# Fitting a nanobody to an AlpA family phage regulatory protein

A glutamate stood out from the mostly helical binding site of this target, a negative charge beside a patch of leucines and alanines. The target was an AlpA family phage regulatory protein from Pseudomonadota, possibly a single domain of it, and the binder was a 118-residue nanobody. Every structure and binding outcome here came from prediction, with no measurement behind it.

Target sequence: MVSPLLRRPKVQSASGLSRSTLYLRISQGLWTKPVSLGGRSVAWPESEIMALNAARIAGLPNDEVRLLVKQLEAARSQIAKGVSSNEKAKL

Starting nanobody: EVQLVESGGGLVQPGGSLRLSCAASGYTDEILFMGWYRQAPGKGREFVAAITRSGSAVYADSVKGRFTISRDNSKNTVYLQMNSLRAEDTAVYYCAALRIGPGLTRYWGQGTQVTVSS

Predicted complex (target, then binder):
């Protein structure tokens, strides 16, 4: 299963974050790093935005949010490895 | 869907040690990480430690250096080794699992009492 990729303006509207707050959270390990679309373009999987929003809504402590971010980024590698096989990727 | 069963709680003197276990069963395929929270009387539930399937761990500042979380993936079990216990560690300890699906789902065990008293 592959999530839609959302550009920064849609990430901001979906999360309620300003541009500067979004990148501050990335630097603090509290948001996933963007995926390159080629050139200067970046995006985020929608599923990650939904998970990070849910974590904030549920009040997860920052240490758990950082662990969630690491897991979400690691899941990207499993999706890439599964794209050429018969097994579906899981997040 | 996911069931968590804690064990290993008890009464221990200050400076002592206990090892908590939490076995997960049911639909465990998409558990992102498991961990421990604790709740002292009259207080909210507070984060203690969590560990991923790959073994990455995070700890609350209040327990760093004294507690170690580990896991046995073949048994879907996480452990909390608690050393140098203090009276302030007295609480009900809850195993927790975070599962990804359409969103995030948190599962809780029923809790195990840890009492640190002379």
């Amino acid at each position: 299963m592959v999530s839609p990729l959302l550009r920064r303006p849609k990430v901001q509207s979906a999360s309620g974050l300003s541009r500067s707050t979004l990148y501050l959270r990335i630097s603090q390990g509290l948001w996933t790093k963007p995926v390159s679309l080629g050139g200067r373009s970046v995006a985020w999987p929608e599923s990650e935005i939904m998970a990070l929003n849910a974590a904030r809504i549920a009040g997860l402590p920052n240490d758990e949010v950082r662990l969630l971010v690491k897991q979400l980024e690691a899941a990207r590698s499993q999706i890439a490895k599964g794209v050429s096989s018969n097994e579906k990727a899981k997040l | 869907e996911v069931q968590l069963v804690e064990s290993g709680g008890g009464l221990v003197q200050p400076g002592g040690s206990l090892r908590l276990s939490c076995a997960a069963s049911g639909y465990t395929d998409e558990i992102l990480f498991m961990g421990w929270y604790r709740q002292a009387p009259g207080k909210g539930r507070e984060f203690v430690a969590a560990i991923t399937r790959s073994g990455s761990a995070v700890y609350a500042d209040s327990v760093k250096g004294r507690f170690t979380i580990s896991r046995d993936n073949s048994k879907n079990t996480v452990y909390l080794q608690m050393n140098s216990l203090r009276a302030e560690d007295t609480a009900v300890y809850y195993c927790a699992a975070l599962r990804i699906g359409p969103g995030l789902t948190r599962y809780w065990g029923q809790g195990t009492q840890v009492t640190v008293s002379s």

Residues were numbered sequentially along each chain, without an antibody numbering scheme. The glutamate, target E64, formed a salt bridge with binder R106 and a hydrogen bond with framework Y37, while binder F33 and F47 lay against it. Each mutant was made from the running best, initially this nanobody, and compared with it.

## The alanine patch and CDR1

The first mutant, L104I, altered a CDR3 leucine that rested on target A54 and A55. Predicted affinity was about the same, and the starting design stayed. Isoleucine added contacts with target A58 and L60, while binder L32 lost its backbone hydrogen bond to target Q71. Touching more residues did not by itself bring a gain.

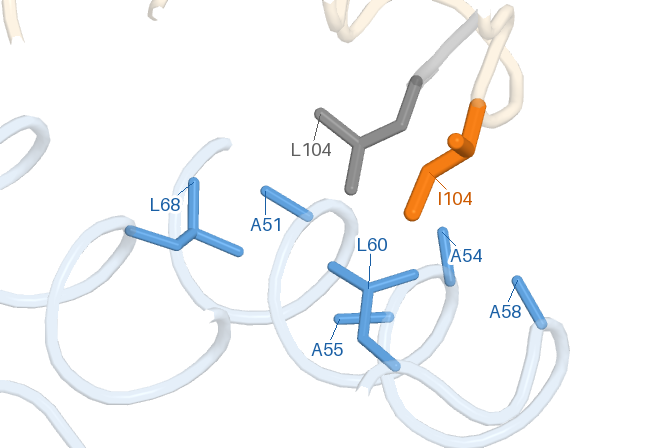
L104I beside target A54, A55, A58 and L60, with the old side chain gray, the new one orange and target residues blue. In every panel, a dashed line is a polar contact in that particular model; some don't hold up in repeat predictions, and the text doesn't count them.

D29Q removed the charge from a CDR1 residue that had no lasting contact with the target. Predicted affinity hardly moved, and the substitution was dropped. Glutamine also stayed clear of the target, which probably explained the indifference.

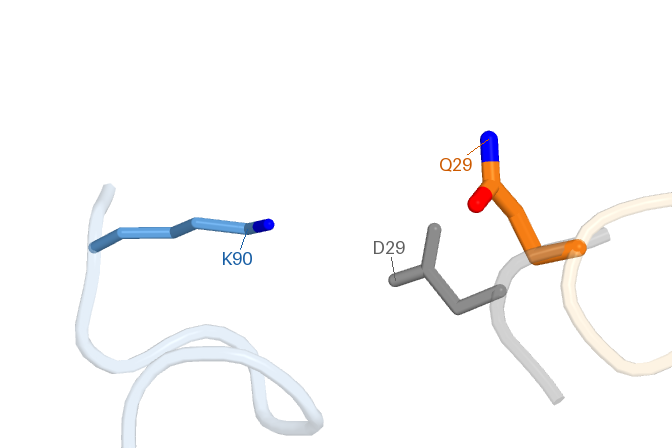
D29Q shown with target K90.

L104F put an aromatic ring in place of the leucine on target A54 and A55. Predicted affinity was higher, making this the running best. Phenylalanine kept both alanines and reached target L68, although binder L32 again lost its hydrogen bond to Q71. Alanines leave room above a helix, and the longer side chain plausibly filled it better.

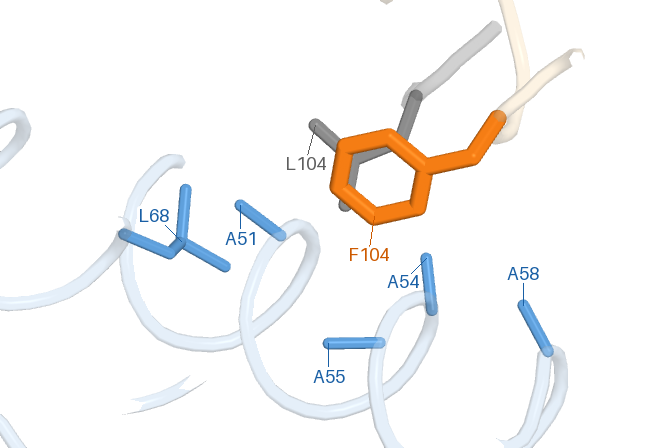
L104F among target A54, A55, A58 and L68.

## The helix face around L67

V58I added one carbon to a CDR2 valine lying against target D63 and L67. Predicted affinity fell sharply, and the mutant was discarded. The complex could no longer be modelled reliably, leaving no contacts to explain so large an effect.

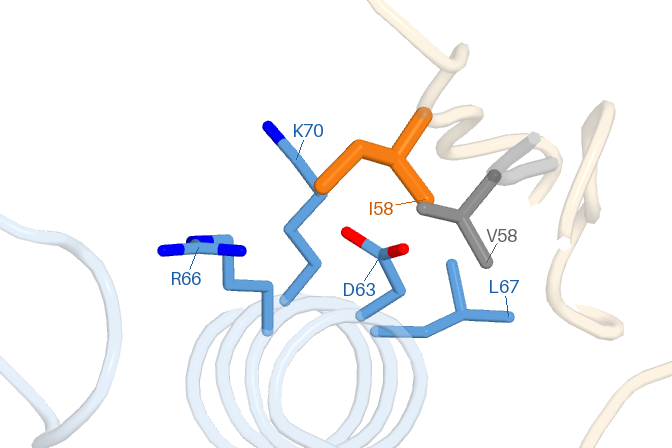
V58I near target D63, R66, L67 and K70.

V58E placed a negative charge at the same spot over D63 and L67. This left predicted affinity essentially unchanged, so valine stayed. Glutamate kept both contacts, touched target R66 and formed a salt bridge with K70, but sat near the like charge of D63. Binder S56 and A57 engaged K70 and F104 reached L60, while F33 and F47 lost some packing. Gains and losses may have cancelled. Since glutamate fitted, isoleucine's problem was perhaps its branched shape rather than its size.

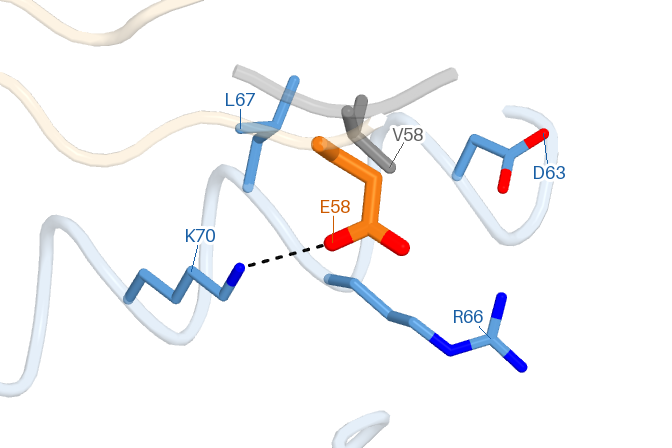
V58E with target D63, R66, L67 and K70.

F33R+S54L changed two loops. F33 in CDR1 covered target E64, L67 and L68, whereas S54 in CDR2 only grazed Q71. The pair gave a far lower predicted affinity and was not kept. No dependable binding pose emerged. Burying arginine against two leucines would be costly even beside a glutamate, but the two substitutions' effects could not be separated.

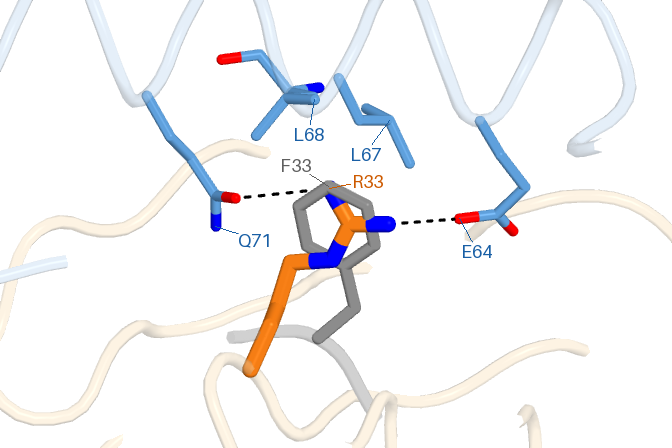
F33R facing target E64, L67, L68 and Q71.

F33M alone exchanged the ring over E64, L67 and L68 for a flexible nonpolar chain. Predicted affinity was again much lower, and F33 was retained. The nanobody's placement became uncertain, suggesting that this position needed the ring's broad, rigid face as well as its hydrophobicity.

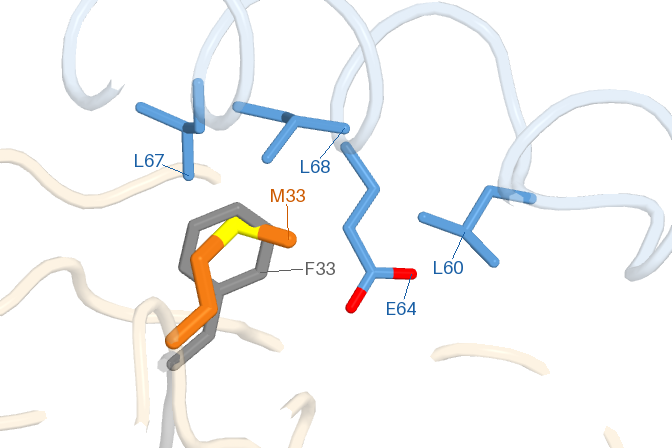
F33M with target L60, E64, L67 and L68.

## Flanking the central helix

F104M made the same exchange in CDR3, where the ring touched target A54, A55 and L68. The two designs were comparable in predicted affinity, so F104 remained. Methionine preserved these contacts and added L60. Reach seemed to matter more than aromaticity here, since phenylalanine and methionine both met L68, unlike leucine and isoleucine.

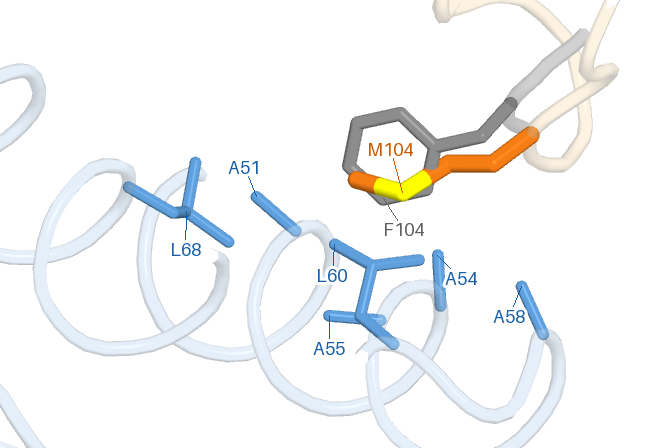
F104M among target A54, A55, L60 and L68.

S54G removed the CDR2 side chain that brushed target Q71. There was no appreciable change in predicted affinity, and serine stayed. Glycine made no persistent contact, so the serine had apparently contributed little in this design.

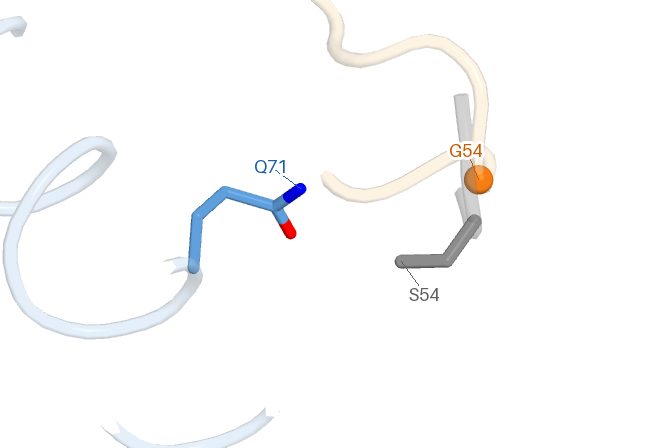
S54G beside target Q71.

F104L+R106S replaced both the ring on target A54, A55 and L68 and the arginine paired with E64. Predicted affinity dropped steeply, and the mutant was set aside. It had no trustworthy pose. Because F104L merely restored the original leucine, this mutant differed from the starting design only by R106S. That pointed to the lost arginine, and presumably its salt bridge, as the main cause.

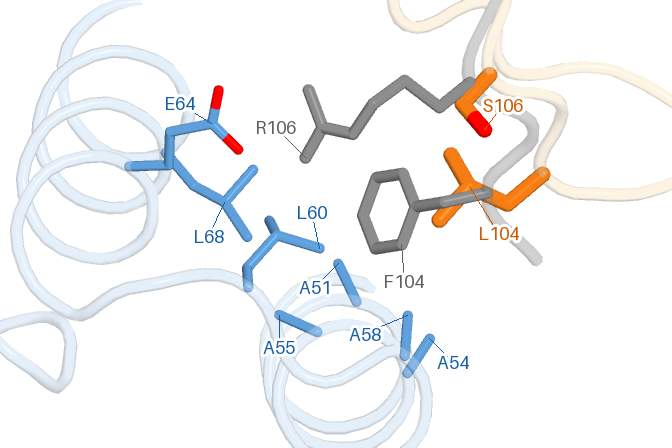
F104L+R106S laid onto the earlier design's pose, with target A54, A55, E64 and L68.

## The rim at K70, Q71 and L91

S56L enlarged a CDR2 serine that had only slight contact with target L67. Predicted affinity rose, and S56L joined L104F in the running best. Leucine settled against target K70. A lysine carries its charge at the end of a hydrocarbon stem, which probably gave leucine a suitable surface.

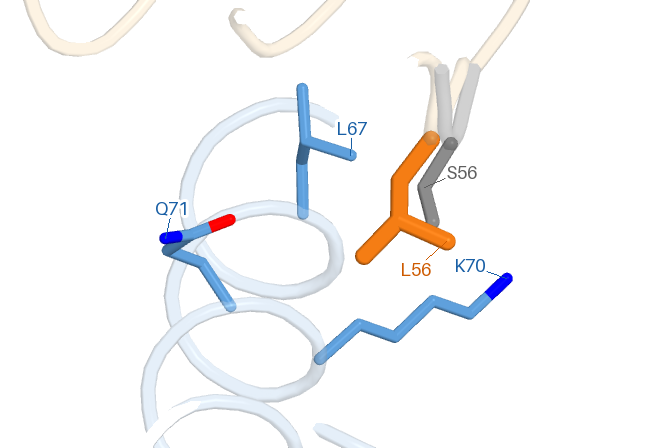
S56L near target L67, K70 and Q71.

I100Y changed a CDR3 isoleucine that scarcely reached L91, the target's last residue. With tyrosine, predicted affinity was higher, and the substitution was carried forward. The ring lay against target A51 and L91, and binder F104 gained contact with L60. The larger side chain likely bridged nonpolar surfaces that isoleucine could not span.

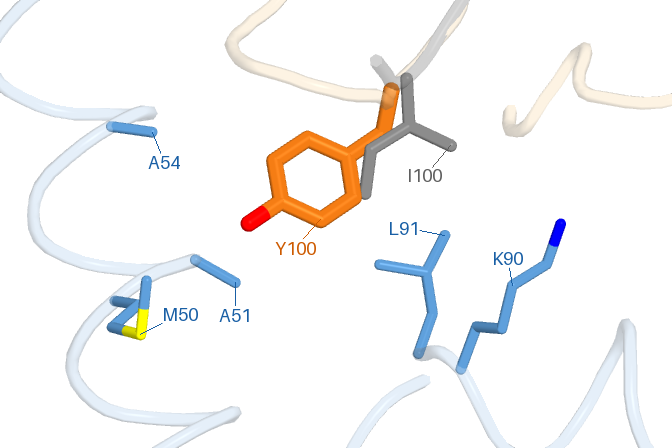
I100Y with target M50, A51, A54 and L91.

I51V shortened a CDR2 residue in marginal contact with target L67. Predicted affinity held steady, and the running best was unchanged. Valine's contact was just as faint, so little seemed to be at stake.

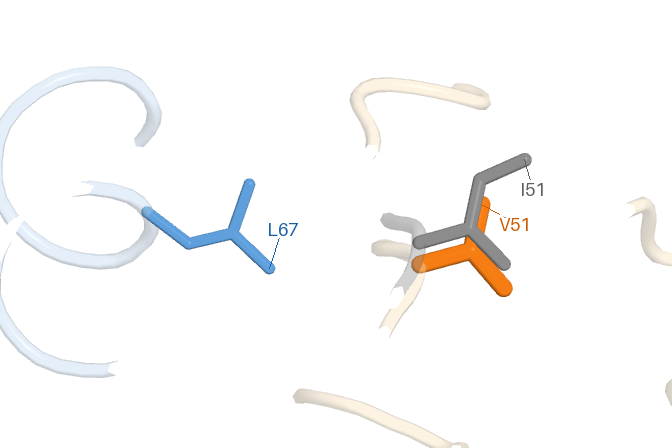
I51V beside target L67.

Y100E swapped the ring on target A51 and L91 for a carboxylate. Lower predicted affinity followed, so tyrosine was kept. Glutamate found no stable partner, while binder L32 lost a contact it had by then made with L91, and F104 lost L60. A charged group appeared ill suited to this nonpolar patch.

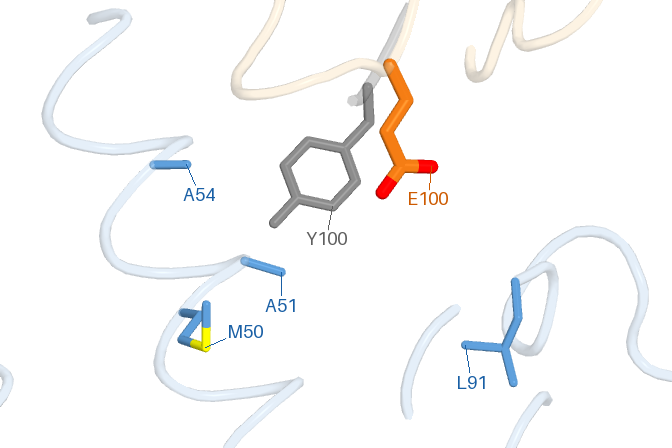
Y100E with target M50, A51, A54 and L91.

L32V+A57T shortened the CDR1 leucine on target L91 and enlarged a CDR2 alanine that skimmed L67 and K70. Together they raised predicted affinity and entered the running best. V32 still touched L91, and the T57 backbone hydrogen-bonded to K70. Binder S54 gained a hydrogen bond to target Q71, and L56 now leaned on Q71 too. CDR2 may have seated more closely, but neither substitution could be credited alone.

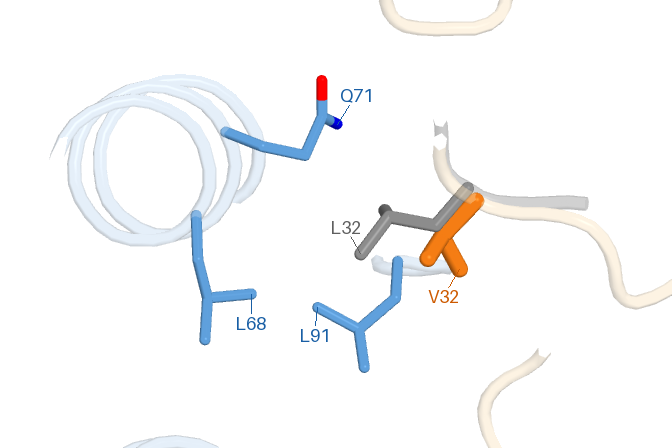
L32V with target L68, Q71 and L91.

V32F introduced a ring where valine touched target L91. Predicted affinity was lower, and valine stayed. Phenylalanine kept L91 and added target L68 and Q71, so lost contacts did not explain the result. The ring may have crowded a space that accommodated valine or leucine.

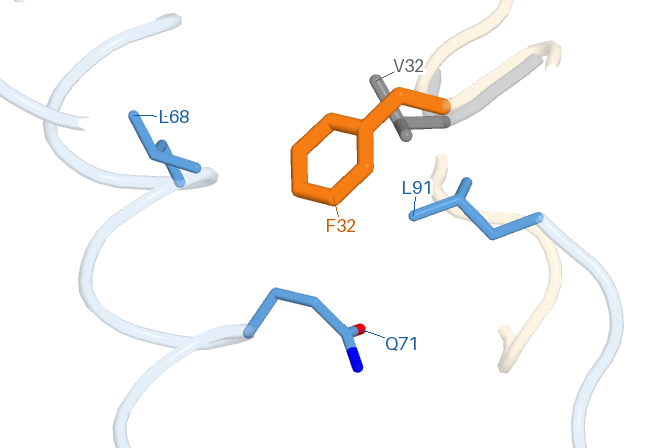
V32F with target L68, Q71 and L91.

F33M+S54G combined two earlier substitutions, removing the ring on target E64, L67 and L68 and the serine now hydrogen-bonded to Q71. Predicted affinity declined, and the mutant was not adopted. This time a pose held, with methionine touching E64 and L67 but missing L68, and glycine only brushing Q71. The earlier single mutants made F33M the likelier cause, although S54 now had a hydrogen bond to lose.

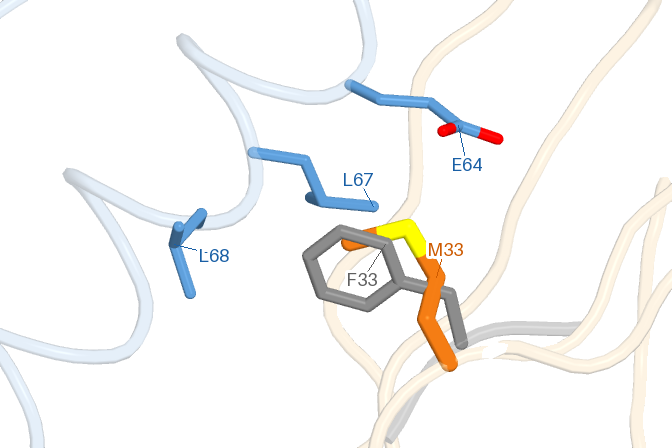
F33M against target E64, L67 and L68.

## The whole interface

The best design overall carried L32V+S56L+A57T+I100Y+L104F. Its predicted affinity was far higher than that of the starting nanobody, and its interface was modelled with confidence.

Final nanobody: EVQLVESGGGLVQPGGSLRLSCAASGYTDEIVFMGWYRQAPGKGREFVAAITRSGLTVYADSVKGRFTISRDNSKNTVYLQMNSLRAEDTAVYYCAALRYGPGFTRYWGQGTQVTVSS

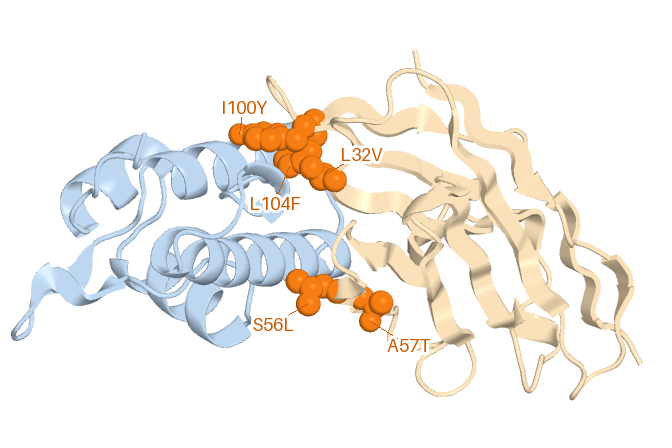
The final complex, with the target pale blue, the binder pale orange and side chains that differ from the start as orange spheres.

At the center, the predictions favored keeping binder R106 paired with target E64, alongside framework Y37 and F47, which were never varied. They also favored an aromatic ring at binder position 33 over target E64, L67 and L68. In CDR3, they preferred a long nonpolar side chain at 104, phenylalanine or methionine, spanning target A54, A55, L60 and L68, and tyrosine at 100 against A51 and L91.

At the rim, the favored arrangement had binder L56 on target K70 and Q71, supported by hydrogen bonds from S54 and the T57 backbone, with compact valines at 32 and 58. Binder positions 29 and 51 were indifferent to the substitutions tried. The predictions argued against losing the arginine at 106 or the ring at 33, and against isoleucine at 58, a negative charge at 100 or a bulky ring at 32.